Shaping a minibinder for a helix-turn-helix domain

A protein surface that mixes aromatic rings, aliphatic side chains, charges and exposed backbone poses a chemical problem: a binder must cover the nonpolar parts while replacing the water it strips from polar groups. Our target, the DNA-binding domain of a helix-turn-helix protein, offers such a surface, spread over helices, strands and loops.

Target sequence: MKVLITRGVHRVLTAIHDAPAPPTGLEICRTTGKGSGTVYPILDRLGRAGWIGTRPHPTRDGAWVYHLTYLGQLRAGLEPAARRE

Starting sequence of the 72-residue binder: MSEEEIEEALDRIFPKFFKARSSGKLTVPEVEEFLKLVKELEEELKKLGKADEYQRVIEFLRSELREFLKKQ

Structure prediction before any mutation:
């Protein structure tokens, strides 16, 4: 599946990439200034394309966080964290 | 239920659905459970007077869950 990088998609990707720790969906909404009705469908499209993954929240049981995969970073034109130094 | 608690429930539902669907382990009972949770969230949003504000995400979830059932 191809993902068109609209302004909203780019803002979500940037919010995930630039976050100091992988964010929740709520945190992405706050960072982007976009409502859940916009953010969650974007997260679904990115997940179907393999650009993001999920992990359990490190301290909150039942919560999950999002991260960019290597493919997501490449497709979005973002540098992998290991190469930013 | 507060709006913050509803949004926290969305943060639990979406990633579980993503993970289960991508792993191929999503079952009909699990999808029915997700649909029940979405209905409960919609009812709580109506009590807060915010159903219109969240309509797009609720409709999106319901549609994705129903599409899964059609493939079974």
């Amino acid at each position: 599946m191809k993902v068109l990088i609209t302004r909203g998609v780019h803002r979500v990707l940037t919010a995930i990439h630039d976050a100091p720790a992988p964010p929740t969906g709520l945190e992405i909404c706050r960072t982007t200034g976009k409502g859940s009705g916009t953010v969650y469908p974007i997260l679904d499209r990115l997940g179907r394309a393999g650009w993001i993954g999920t992990r359990p929240h490190p301290t909150r049981d039942g919560a999950w966080v999002y991260h960019l995969t290597y493919l997501g970073q490449l497709r979005a034109g973002l540098e992998p964290a290991a190469r930013r130094e | 239920m507060s709006e913050e608690e509803i949004e926290e429930a969305l943060d639990r539902i979406f990633p579980k659905f993503f993970k289960a669907r991508s792993s191929g382990k999503l079952t009909v009972p699990e999808v029915e459970e997700f649909l029940k949770l979405v209905k409960e969230l919609e009812e709580e949003l109506k009590k807060l007077g915010k159903a219109d504000e969240y309509q797009r995400v609720i409709e999106f979830l319901r549609s994705e869950l129903r599409e899964f059932l059609k493939k079974q």

Every structure here is predicted, and every binding outcome is inferred from those structures rather than measured. Each trial alters the template, meaning the best design so far, and is compared with it. Changes always refer to binder residues.

Trial 1 makes R21Y in helix 1 of the binder, and computed binding goes down. An aromatic ring replaces a positive charge, but neither version settles into a reliable position on the target, so contacts cannot explain the difference. The starting design remains the template.

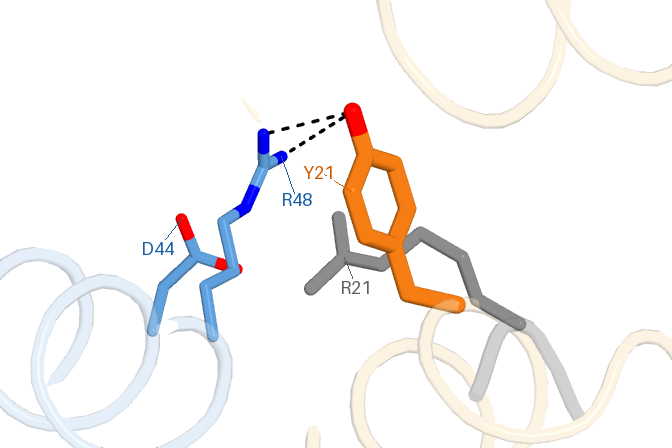
R21Y near target D44 and R48, with the old side chain gray, the new one orange and target residues blue. Each close-up shows one of several predicted models, with close polar atoms joined by dashes; the description keeps to bonds found in a majority of the models.

Trial 2 makes K19H, also in helix 1, and is predicted to strengthen binding greatly. With lysine there is no dependable complex to inspect. Histidine hydrogen-bonds to target T54 and rests against target W64. Its compact polar ring plausibly suits a spot where a hydroxyl neighbors an aromatic surface. H19 is carried forward.

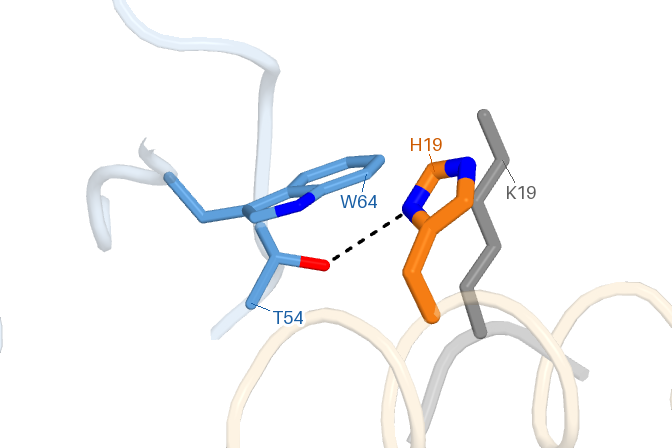
K19H beside target T54 and W64.

Trial 3 combines L10F in helix 1 with V57F in helix 3, giving what is expected to be a weaker binder. L10 grazes target Y40, whereas F10 makes no lasting contact. V57 lies against target S36 and Y40, and F57 keeps only Y40. Although binder F18 gains contact with target I52, the larger rings seem to fit less well. Both changes are dropped.

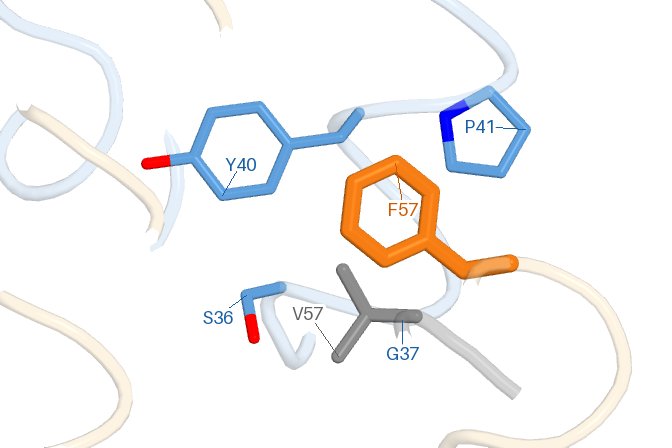
V57F with target S36, G37, Y40 and P41.

Trial 4, R21H, is predicted to diminish binding. R21 forms a salt bridge with target D44, despite sitting near the like charge of target R48. Histidine hydrogen-bonds to D44 and touches R48, but is shorter and mostly neutral. Binder E64 also loses its salt bridge to R48, and binder D11 its hold on target G25. These polar losses appear to outweigh new nonpolar contacts from binder F14 and F18. R21 stays.

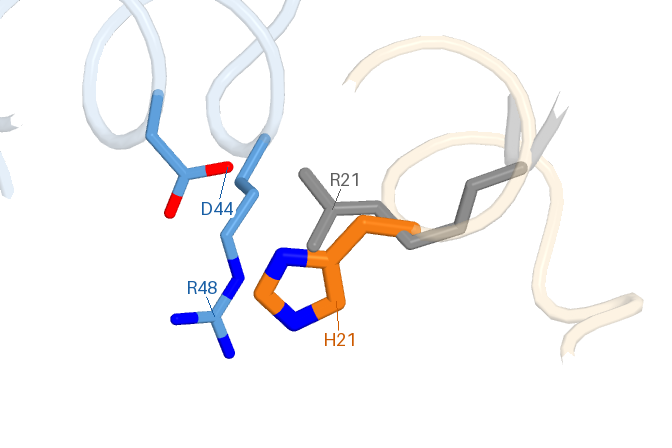
R21H next to target D44 and R48.

In trial 5, P15G in helix 1, computed binding goes up sharply. Proline presses against target W64, while glycine only brushes W64 and Y66. Elsewhere on the helix, D11 now meets target Y40, R12 meets A63 and F14 meets L43. Removing the ring may let the helix settle closer, and it restores a backbone NH that proline lacks. G15 joins the template.

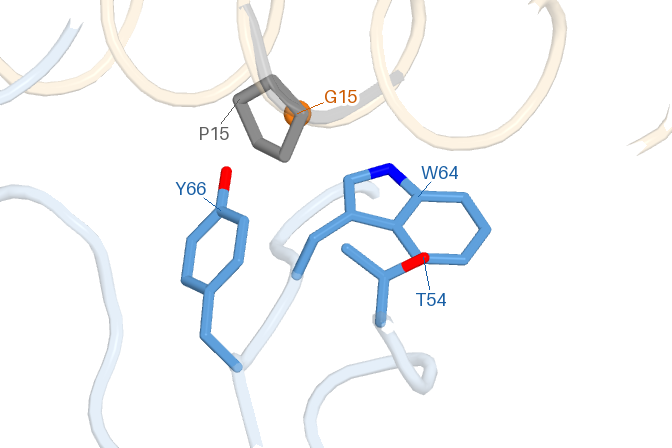
P15G facing target T54, W64 and Y66.

Trial 6 pairs E8H with H19W, both in helix 1, and is predicted to weaken binding. H8 rests on target L26, which glutamate hardly reaches. W19 touches target T54 and W64 but lacks histidine's hydrogen bond to T54, and binder R12 loses its contacts with target D61 and A63. The bulky indole may displace the helix, though either change could be responsible. Neither is kept.

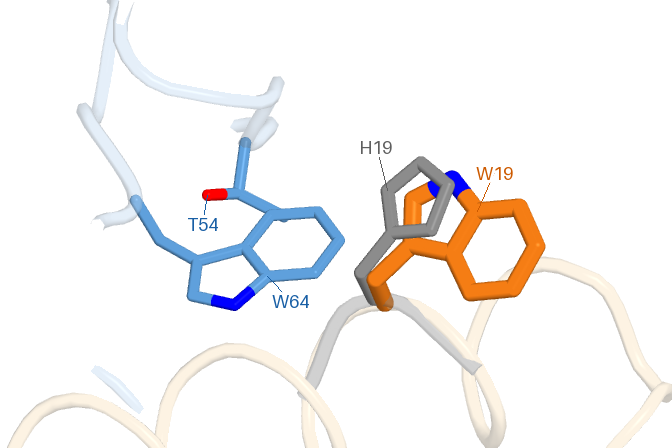
H19W alongside target T54 and W64.

Trial 7 makes E7D and R21H in helix 1, and computed binding goes down. Aspartate at 7 touches target L26 just as glutamate does. H21, however, gives up the salt bridge to target D44 and barely reaches R48, while binder H19 loses its hydrogen bond to T54. Since R21H is also unfavorable alone, it is the likelier cause. The template stands.

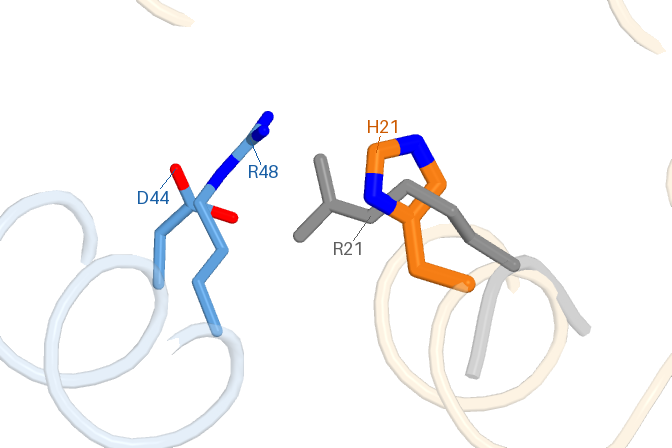
R21H with target D44 and R48.

Trial 8, G15M, is expected to yield a much weaker binder. Methionine contacts target T54, W64 and Y66, filling space that glycine leaves open. Yet binder D11 loses its hydrogen bonds to the backbone of target G25 and L26, and binder R12 loses its bond to the D61 backbone. The side chain probably acts as a wedge, adding local contact while lifting its neighbors away. G15 stays.

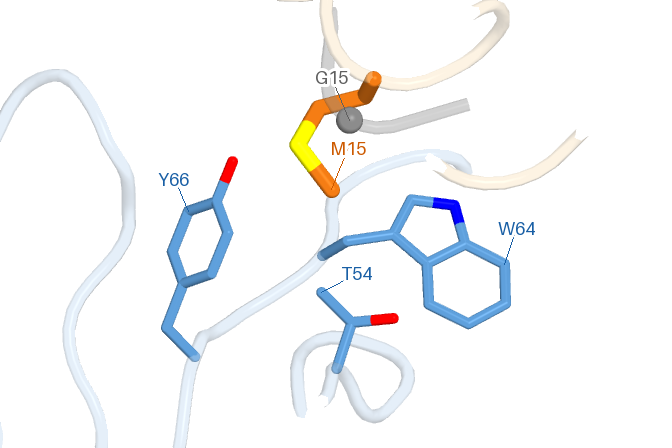
G15M against target T54, W64 and Y66.

Trial 9 combines E8K with D11Y and is predicted to diminish binding severely. K8 brings a positive charge near target R60. D11 hydrogen-bonds to the backbone of target G25 and L26 and to Y40. Tyrosine spreads over these residues, plus C29 and S36, but retains only a bond from its own backbone to Y40. A small carboxylate is well suited to accepting bonds from backbone NH groups, so its removal and the new repulsion may both hurt. The pair is discarded.

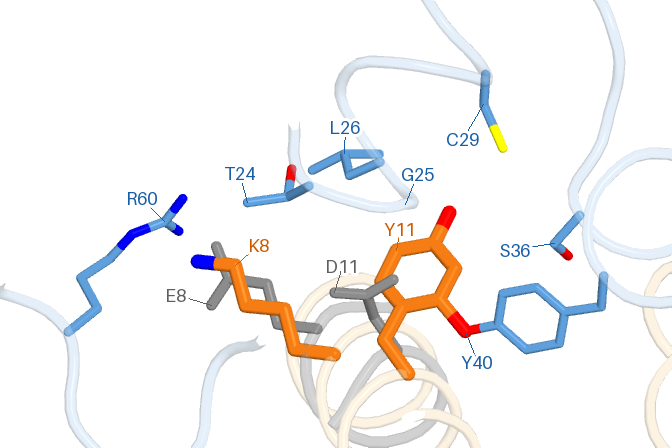
D11Y and E8K among target T24, G25, L26, C29, S36, Y40 and R60.

With G15F in trial 10, computed binding falls steeply. Where glycine skims target W64 and Y66, phenylalanine leaves the binder without a reliable placement at all. Together with proline and methionine, this suggests that position 15 has very little room. Glycine is retained.

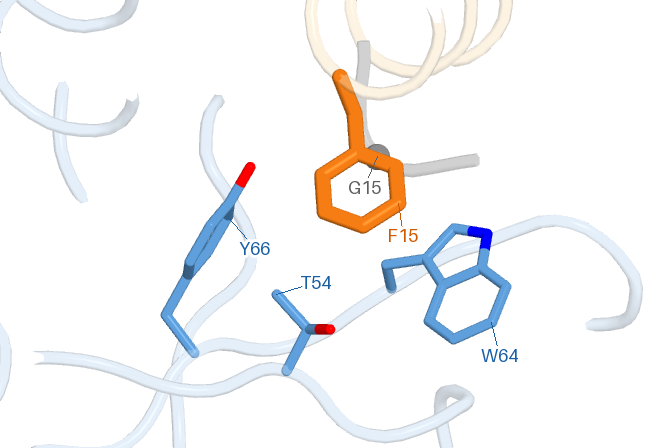
G15F near target T54, W64 and Y66.

Trial 11 makes F14Y in helix 1 and leaves computed binding about the same. F14 nestles among target Y40, L43, D44 and Y66. Tyrosine keeps the nonpolar contacts with Y40 and L43, loses Y66, and hydrogen-bonds to the backbone of Y40 and D44. The new bonds may simply repay the cost of taking a hydroxyl out of water. The template keeps F14.

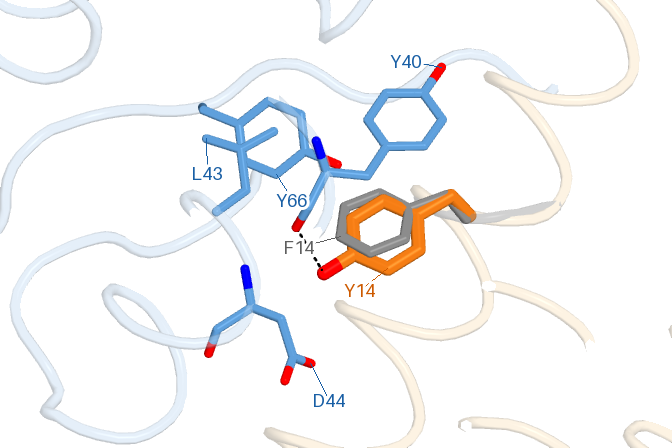
F14Y surrounded by target Y40, L43, D44 and Y66.

Trial 12 joins H19K with V57T, and predicted binding holds roughly steady. Lysine touches target T54 and W64 without histidine's hydrogen bond, and binder R12 lets go of D61 and A63. Threonine keeps valine's contacts with target S36 and Y40, adding hydrogen bonds to S36 and the G37 backbone. A gain at 57 may offset a loss at 19, or histidine may matter less now that G15 is present. Neither change is adopted.

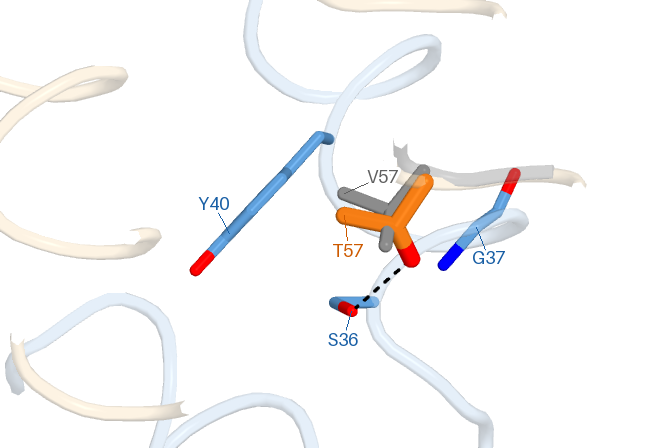
V57T beside target S36, G37 and Y40.

Trial 13 makes L10H and K16S in helix 1 and is predicted to boost binding. In this template L10 has no stable partner, whereas H10 leans on target Y40. K16 only grazes target W64, but S16 hydrogen-bonds to it. Binder V57 also gains target G37, while binder F60 leaves Y40. Both new side chains seem to find useful partners, though the credit cannot be divided. Both enter the template.

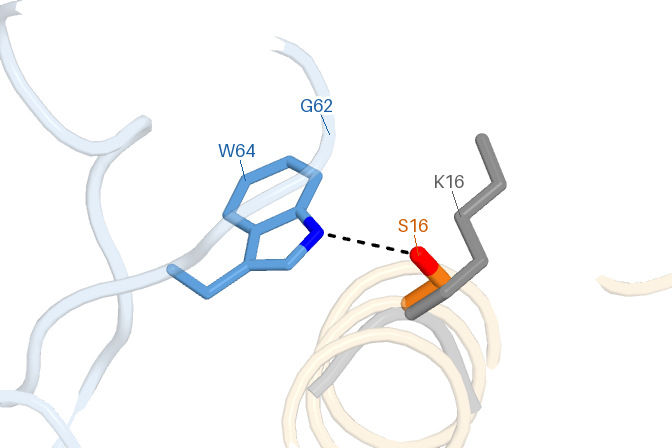
K16S with target G62 and W64.

Trial 14, A20G in helix 1, has essentially no effect on computed binding. Neither residue makes sustained contact with the target, so the missing methyl group presumably matters little to the interface. A20 remains.

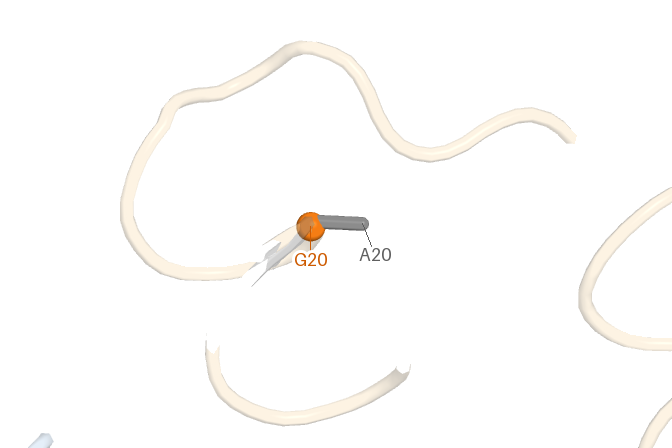
A20G, with no target residue close enough to be drawn.

Trial 15, E7Q, is expected to bind about as well as the template. Glutamine lies against target L26 as glutamate does, suggesting that this contact does not need the charge. E7 stays.

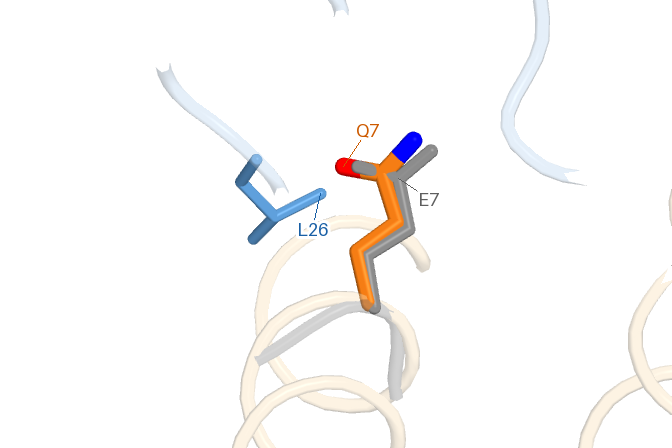
E7Q next to target L26.

Trial 16 makes S16G and is predicted to weaken binding greatly. Serine's hydrogen bond to target W64 disappears, leaving only a faint touch, and binder F60 returns to Y40. This points to a useful role for the hydroxyl. Since earlier templates manage with lysine here, a second consecutive glycine may also make the helix too flexible. S16 is kept.

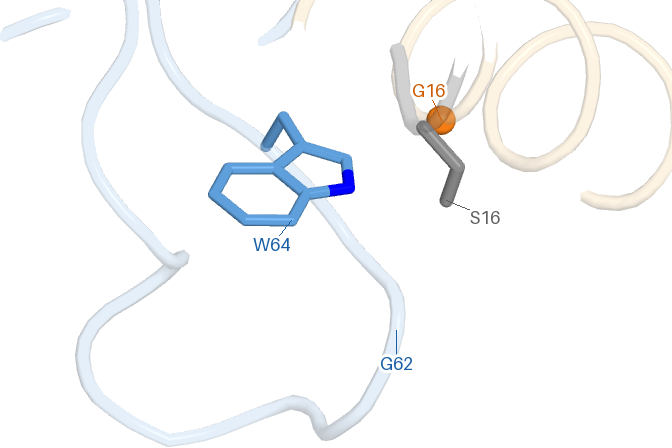
S16G near target G62 and W64.

In trial 17, E7D with R12L, computed binding drops a long way. D7 still touches target L26. Leucine keeps arginine's contacts with target G62 and A63 but cannot hydrogen-bond to the D61 backbone. The H10 contact with target Y40 and the S16 bond to W64 vanish too. The R12 bond is lost without a net penalty in trial 12, so this wider disturbance may matter more, and E7D could contribute. Both changes are rejected.

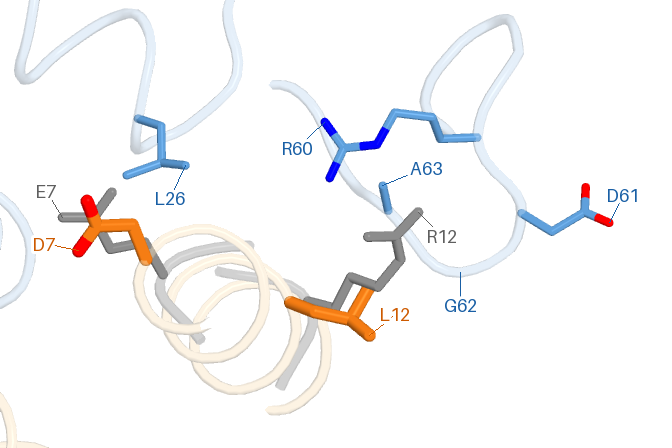
R12L and E7D with target L26, R60, D61, G62 and A63.

Trial 18 combines D11E with E64M in helix 3, and the result is expected to be a weaker binder. The longer E11 reaches target T24 and still bonds to the G25 backbone, but loses L26 and bonds to Y40 through its own backbone. M64 touches target D44, removing a repulsion there but also the salt bridge to R48, which binder E67 takes over. Binder H10 loses Y40, and binder R56 its bond to G37. Aspartate's length may matter, though the paired changes leave this open. The template is unchanged.

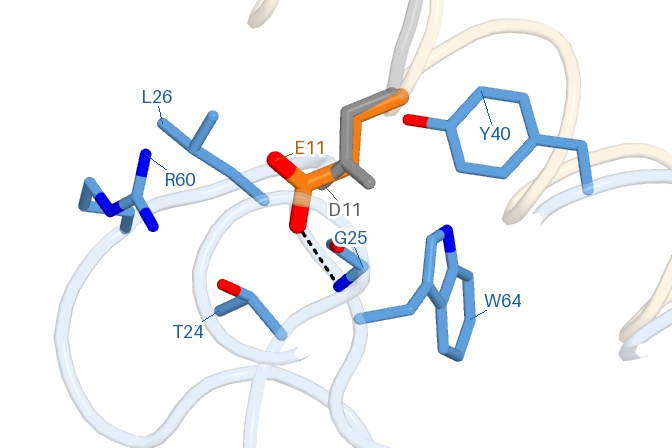
D11E among target T24, G25, L26, Y40, R60 and W64.

Trial 19, E7L, leaves predicted binding much as it is. Leucine meets target L26 as glutamate and glutamine do, so extra hydrophobicity apparently buys little here. E7 is retained.

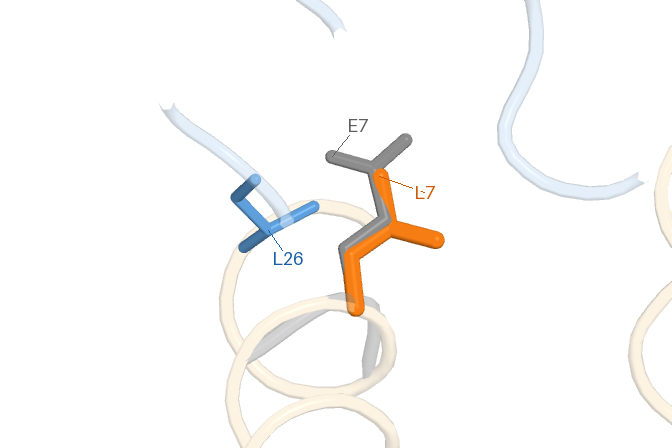
E7L beside target L26.

The best design overall is the template from trial 13, carrying L10H, P15G, K16S and K19H. It has a confidently modelled interface and is predicted to bind far more strongly than the start.

Final sequence: MSEEEIEEAHDRIFGSFFHARSSGKLTVPEVEEFLKLVKELEEELKKLGKADEYQRVIEFLRSELREFLKKQ

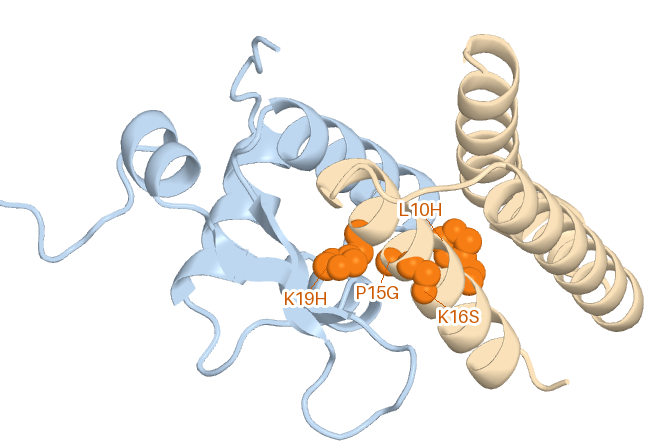
The whole final complex, with the target pale blue, the binder pale orange and side chains that differ from the start as orange spheres.

For this target, the predictions favor a first helix that lies close against the surface. Glycine at 15 appears to make room beside target W64 and Y66, flanked by a small hydroxyl at 16 for W64 and a polar ring at 19 for T54 and W64. Aromatic residues supply the nonpolar center: phenylalanine or tyrosine at 14 over target Y40 and L43, and F18 over G47, I52, T54 and Y66, with H10 also meeting Y40.

Around that center, the models favor a short carboxylate at 11 for the target's G25 and L26 backbone, arginine at 12 for the D61 loop, and arginine at 21 for D44. Helix 3 adds R56 and a compact residue at 57 near target G37, F60 over P41 and D44, and E64 opposite R48. Positions 7 and 20 look tolerant.

The predictions argue against proline or bulk at 15, glycine at 16, and histidine or tyrosine at 21. Less certainly, since these come from paired changes, they disfavor larger rings at 10, 11, 19 and 57, and a positive charge at 8. Added contact is not expected to help when it costs the surrounding hydrogen bonds.